# A nanobody interface with an aminopeptidase P family domain

The target is an aminopeptidase P family N-terminal domain-containing protein from Hyphomicrobiales.

Target sequence, possibly one domain of the protein: MTQPPPFPPPFPVDEYCSRLAALRIIMAERQINLLIVDQFEHMVYFSGYRSTAATYQALLIPLDQQPVAVIRALDAPIFAEKSWFADHVAYADNENPIKVVTETIKARGF

Starting nanobody, numbered sequentially along the chain: QVQLQESGGGLVQAGGSLRLSCAASGSSLSGMFVGWYRQAPGKQRELVAHSNSSGDTLYADSVKGRFTISRDNAKNTVYLQMNSLKPEDTAVYYCNADLQSSKGKLSSYWGQGTQVTVSS

All structures and outcomes here are computed rather than measured, so every statement about binding is a prediction from a modelled interface.

## The CDR3 and CDR1 contacts

The first candidate, Lys105Trp in CDR3, scores level with the starting design. Lysine only grazes target Ala86, whereas tryptophan lies against Ala80, Phe85 and Ala86. However, binder Gln100 loses its hold on target Trp84, and binder Leu106 its packing against target Gln66. These losses may cancel the gain, and Lys105 stays.

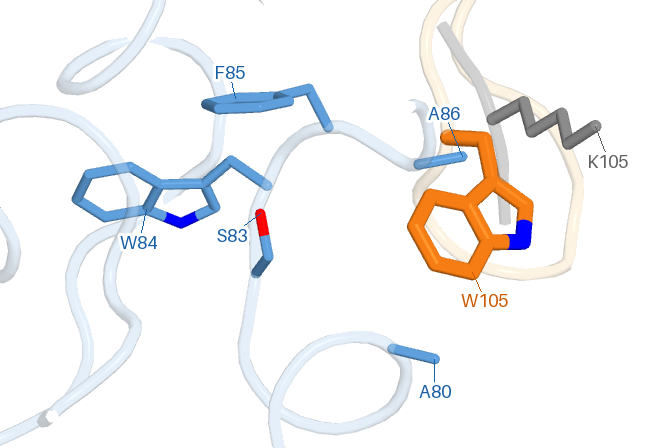
Lys105Trp near target Ala80, Phe85 and Ala86, with the old binder laid onto the new pose, the old side chain gray, the new one orange and the target's residues blue. Here and below, any dashes link polar atoms that lie close in one sampled model; the description keeps to bonds found in a majority of the models.

Phe33Tyr, in CDR1, is predicted to weaken binding. Both rings rest against target Val13, Asp14 and Cys17, and tyrosine adds a hydrogen bond to Asp14. The contacts do not explain the decline, and the substitution is dropped.

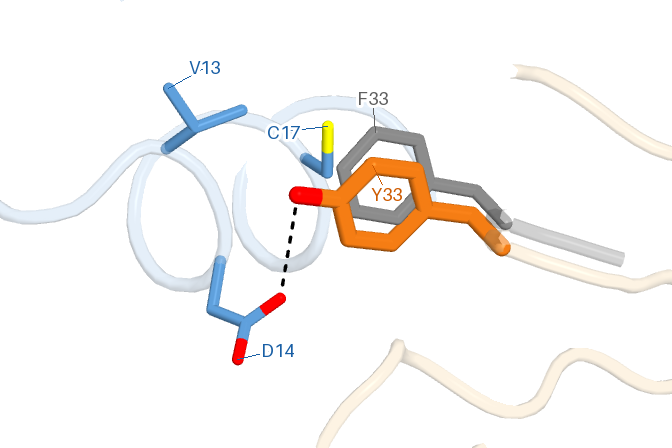
Phe33Tyr beside target Val13, Asp14 and Cys17.

With Ser108Gln in CDR3, the modelled interface improves. The short serine hardly reaches target Gln66, while glutamine settles against it. The extra reach probably accounts for the gain, even though binder Gln100 no longer packs against target Trp84. This candidate becomes the working design.

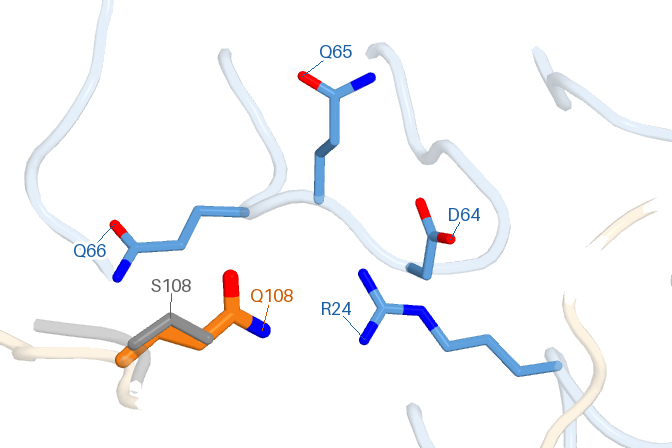
Ser108Gln with target Arg24, Asp64, Gln65 and Gln66.

Asp98Trp, also in CDR3, scores above that design. Aspartate makes no lasting target contact, but tryptophan meets Leu20, Gln66, Pro67 and Trp84. A broad aromatic ring plausibly suits this largely nonpolar patch better than a small charged group. Elsewhere, binder Tyr37 gains a hydrogen bond to target Arg24, and binder Arg45 and Lys105 gain packing against target Asp64 and Ala86, respectively. Binder Gln100 leaves target Val13, and Leu106 loses its backbone hydrogen bond to target Gln66. Trp98 is carried forward.

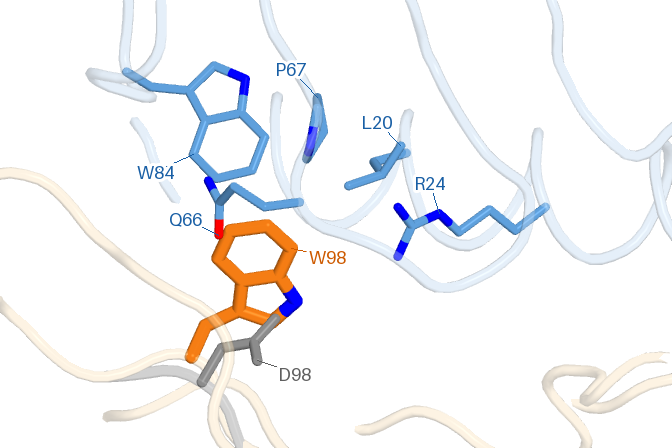
Asp98Trp among target Leu20, Gln66, Pro67 and Trp84.

Phe33Trp leaves predicted binding essentially unchanged. The larger ring keeps the contacts with target Val13, Asp14 and Cys17 and adds a hydrogen bond to Asp14. As with tyrosine, that bond brings no net benefit, so the working design keeps phenylalanine.

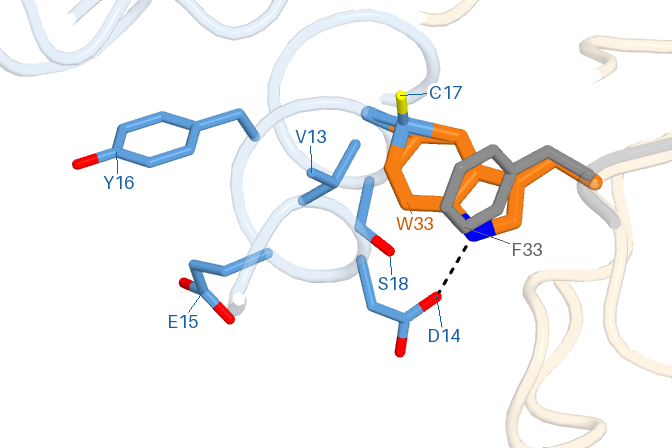
Phe33Trp against target Val13, Asp14, Cys17 and their neighbours.

## CDR2 along the target helix

The modelled interface deteriorates with Leu58Ala. Leucine covers target Ala21 and Ala22, whereas alanine only brushes Ile25. Small helical residues leave room for a longer partner, which alanine presumably cannot fill. New contacts from binder Glu46, Leu47 and Asp61 to target Ala28, Arg24 and Glu29, respectively, do not compensate, and leucine is retained.

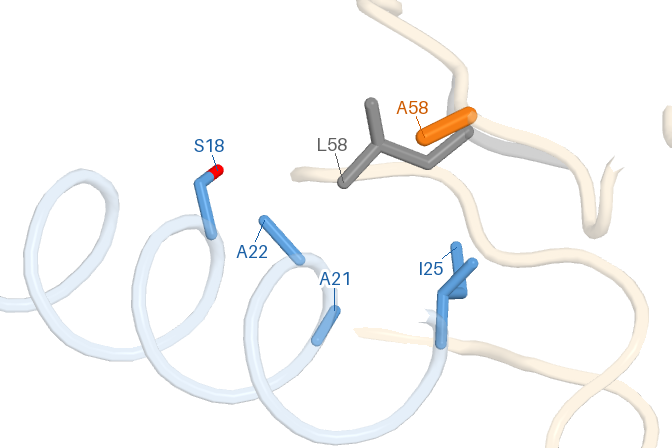
Leu58Ala facing target Ala21, Ala22 and Ile25.

Leu58Gln scores about the same as the working design. Glutamine gives up target Ala21 but stays against Ala22 and hydrogen-bonds to the backbone of Ser18 and Ala22. Binder Leu106 also gains a main-chain hydrogen bond with target Trp84. A polar side chain with enough reach can apparently stand in for leucine, but it is not adopted.

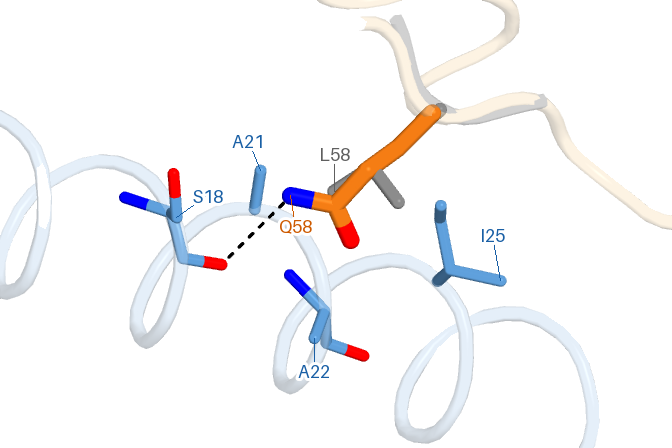
Leu58Gln alongside target Ser18, Ala21 and Ala22.

At the neighbouring position, Tyr59His makes no appreciable difference to predicted binding. Either ring only skims target Ile25, which suggests a peripheral role. Binder Leu47 gains contact with target Arg24, but Tyr59 remains in the working design.

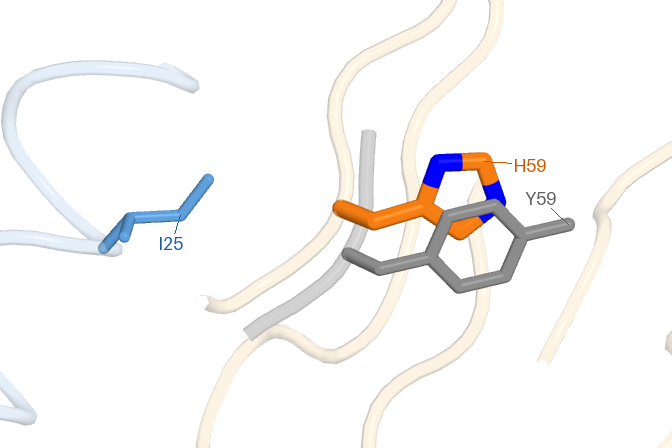
Tyr59His near target Ile25.

## CDR1 and the surrounding loops

Phe33Ser is predicted to strengthen binding. Serine gives up the ring's packing against target Val13 and Asp14, keeps Cys17 and hydrogen-bonds to Asp14. Binder Trp98 now contacts target Cys17 and leaves Pro67, Leu106 forms a main-chain hydrogen bond with target Trp84, and Gln44 loses target Leu63. Since tyrosine and tryptophan also bond to Asp14, that bond alone is an unlikely explanation. A small residue may instead let CDR3 settle differently against the helix. Ser33 joins the working design.

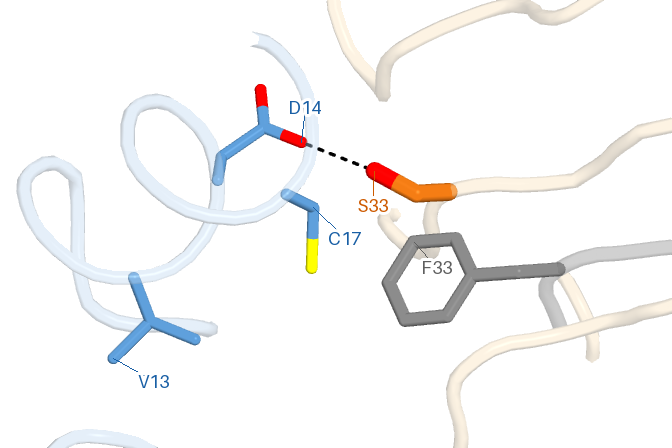
Phe33Ser with target Val13, Asp14 and Cys17.

Gln100Glu, in CDR3, scores on a par with the working design. By now binder Gln100 has no persistent target contact, and glutamate finds none either, so the new charge seems to matter little. Binder Gln44 regains target Leu63, but the substitution is not kept.

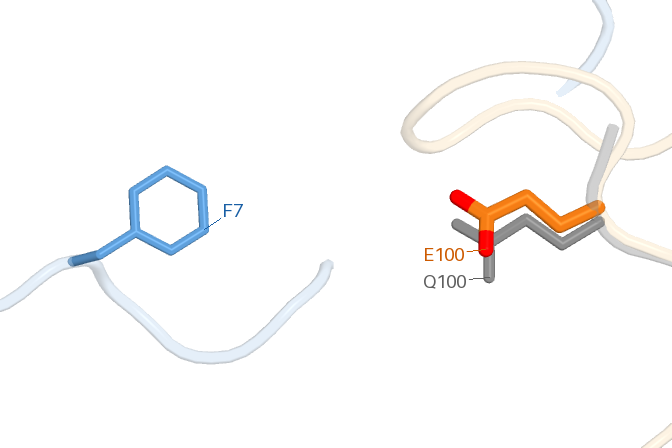
Gln100Glu with target Phe7.

The modelled interface holds steady with Tyr59Trp. Even this larger ring makes only glancing contact with target Ile25. Binder Gln44 picks up target Leu63, and the backbone of binder Ser54 bonds to target Asp14, without overall benefit. Tyrosine stays.

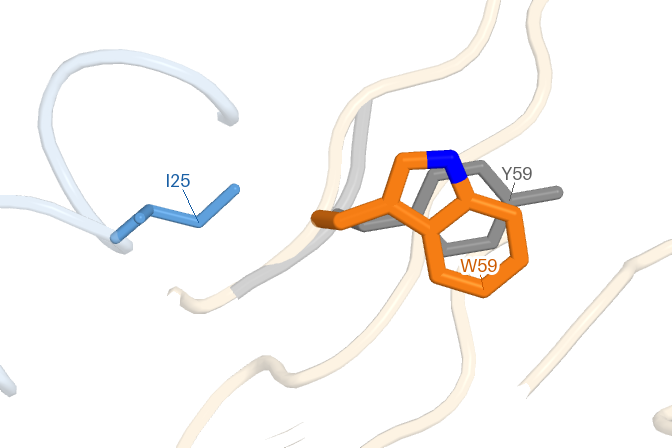
Tyr59Trp near target Ile25.

Met32Val, in CDR1, has no clear effect on predicted binding. Neither side chain engages the target consistently, so shortening it probably changes little at the interface. The working design keeps methionine.

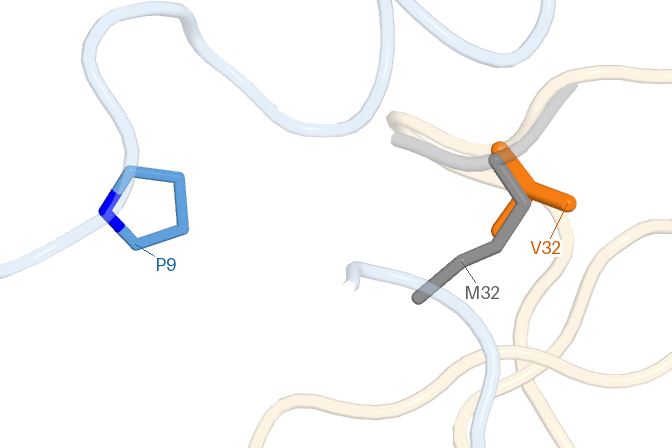
Met32Val with target Pro9.

## The helical face and the adjoining loops

His50Val, in CDR2, scores far below the working design. Histidine rests against target Ala21, while the valine candidate cannot be placed on the target with confidence, so its contacts are unknown. The flat ring may fit the helix or support nearby binder residues in a way that short, branched valine cannot. Histidine is kept.

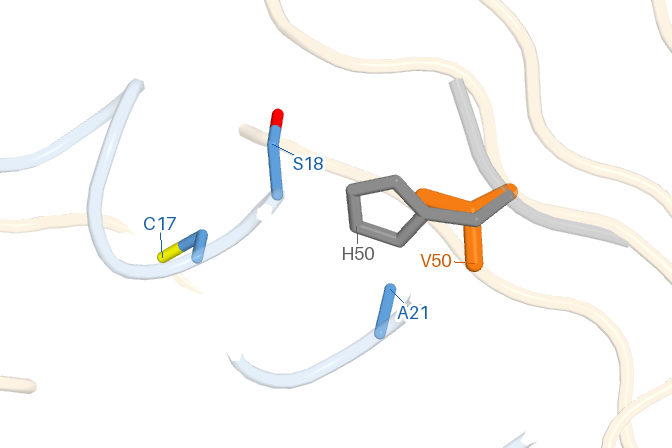
His50Val near target Cys17, Ser18 and Ala21, with the variant laid onto the earlier design's pose.

Predicted binding stays about the same with Trp98Phe. Phenylalanine preserves the contacts with target Cys17 and Leu20 but loses Trp84. Covering the nonpolar helix surface thus seems to be the main role of this binder position. The working design continues with tryptophan.

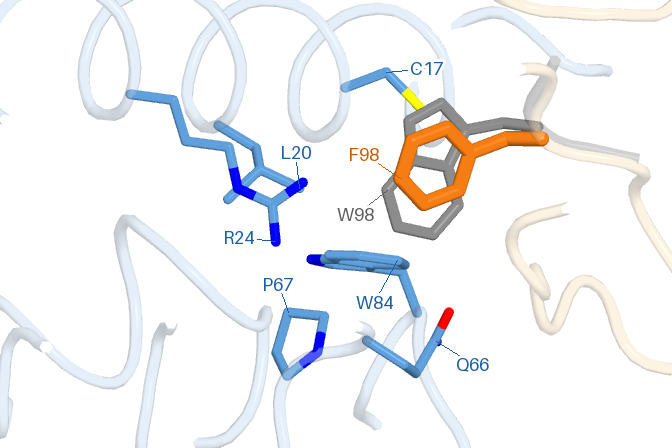
Trp98Phe among target Cys17, Leu20 and Trp84.

Leu58Ile scores neither clearly above nor below the working design, which retains leucine. Isoleucine loses target Ala21 but holds Ala22. Glutamine does likewise, while alanine reaches neither, suggesting that contact with Ala22 matters more than the exact chemistry.

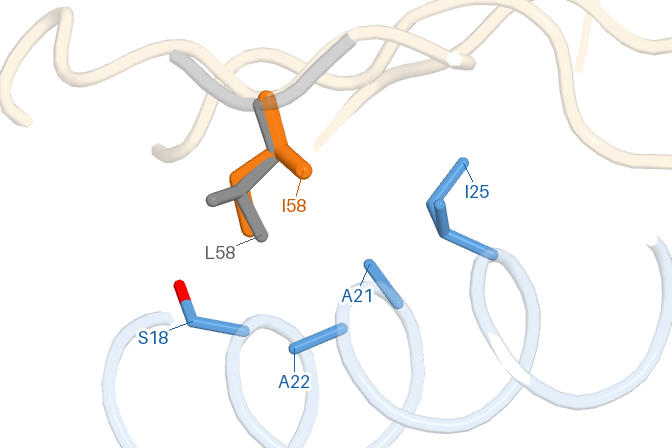
Leu58Ile beside target Ala21 and Ala22.

Gln108His is predicted to weaken binding. In the working design, binder Gln108 by now hydrogen-bonds to target Arg24 and the backbone of Asp64, and engages Gln66 through both packing and its own backbone. Histidine keeps the bonds to Arg24 and Gln66 but loses the Asp64 bond and the Gln66 packing. The rigid ring probably cannot match the flexible amide. Although binder Trp98 regains target Pro67, the candidate is set aside.

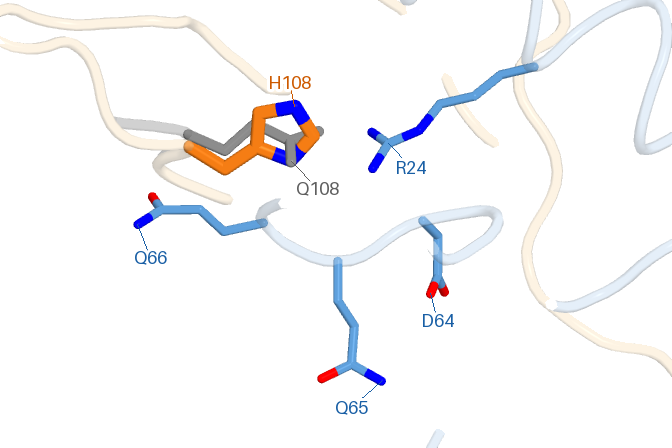
Gln108His with target Arg24, Asp64 and Gln66.

With Ser33Tyr, the modelled interface deteriorates. Tyrosine restores packing against target Val13 and Asp14, keeps Cys17 and bonds to the Asp14 backbone, but binder Trp98 loses target Cys17. The two binder side chains may compete for this surface, although that cannot explain tyrosine's earlier deficit, before Trp98 was present. Serine stays.

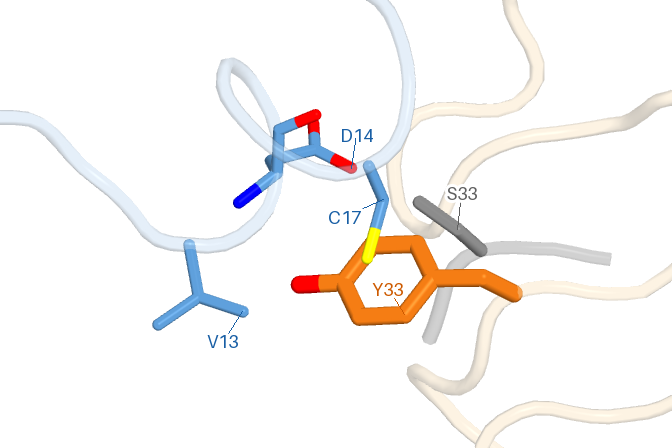
Ser33Tyr against target Val13, Asp14 and Cys17.

## The interface as a whole

The best design combines Ser108Gln, Asp98Trp and Phe33Ser. It scores far above the starting nanobody, and its interface is predicted with confidence.

Final sequence: QVQLQESGGGLVQAGGSLRLSCAASGSSLSGMSVGWYRQAPGKQRELVAHSNSSGDTLYADSVKGRFTISRDNAKNTVYLQMNSLKPEDTAVYYCNAWLQSSKGKLSQYWGQGTQVTVSS

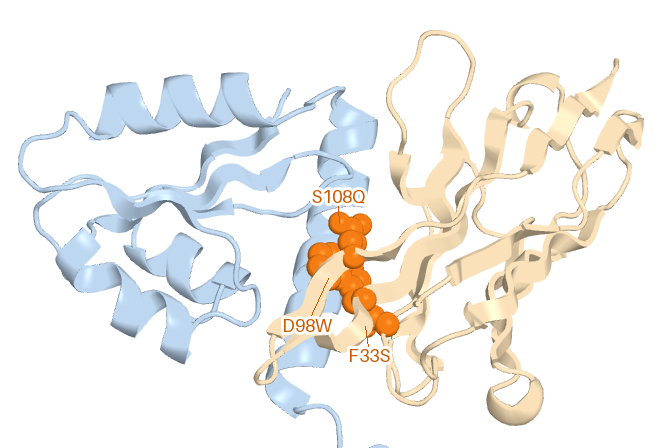
The whole final complex, with the target pale blue, the binder pale orange and the side chains that differ from the start as orange spheres.

The predictions favor a binder that covers the target helix from Val13 to Ile25 and reaches the loops around Asp64 and Trp84. On the helix, they favor a small polar residue at binder position 33 facing target Asp14, an aromatic ring at 98 over target Cys17 and Leu20, and histidine at 50 against target Ala21. Binder position 58 appears to need enough length to reach target Ala22, with leucine, isoleucine and glutamine all serving. At binder position 108, glutamine is favored, its flexible polar side chain spanning target Arg24, Asp64 and Gln66.

Other contacts persist in the model but remain untested by substitution. These include binder Asn52 and Ser53 at target Asp14, the salt bridge from binder Arg45 to target Asp64, binder Leu47 against target Ala21 and Ile25, and binder Leu106 against target Trp84.

The substitutions tried at binder positions 32, 59, 100 and 105 offer no predicted gain. The predictions argue against tyrosine at 33, alanine at 58, histidine at 108 and, most strongly, valine at 50. They also caution against judging a substitution by an added hydrogen bond or a larger contact patch alone, since neither reliably improves this modelled interface.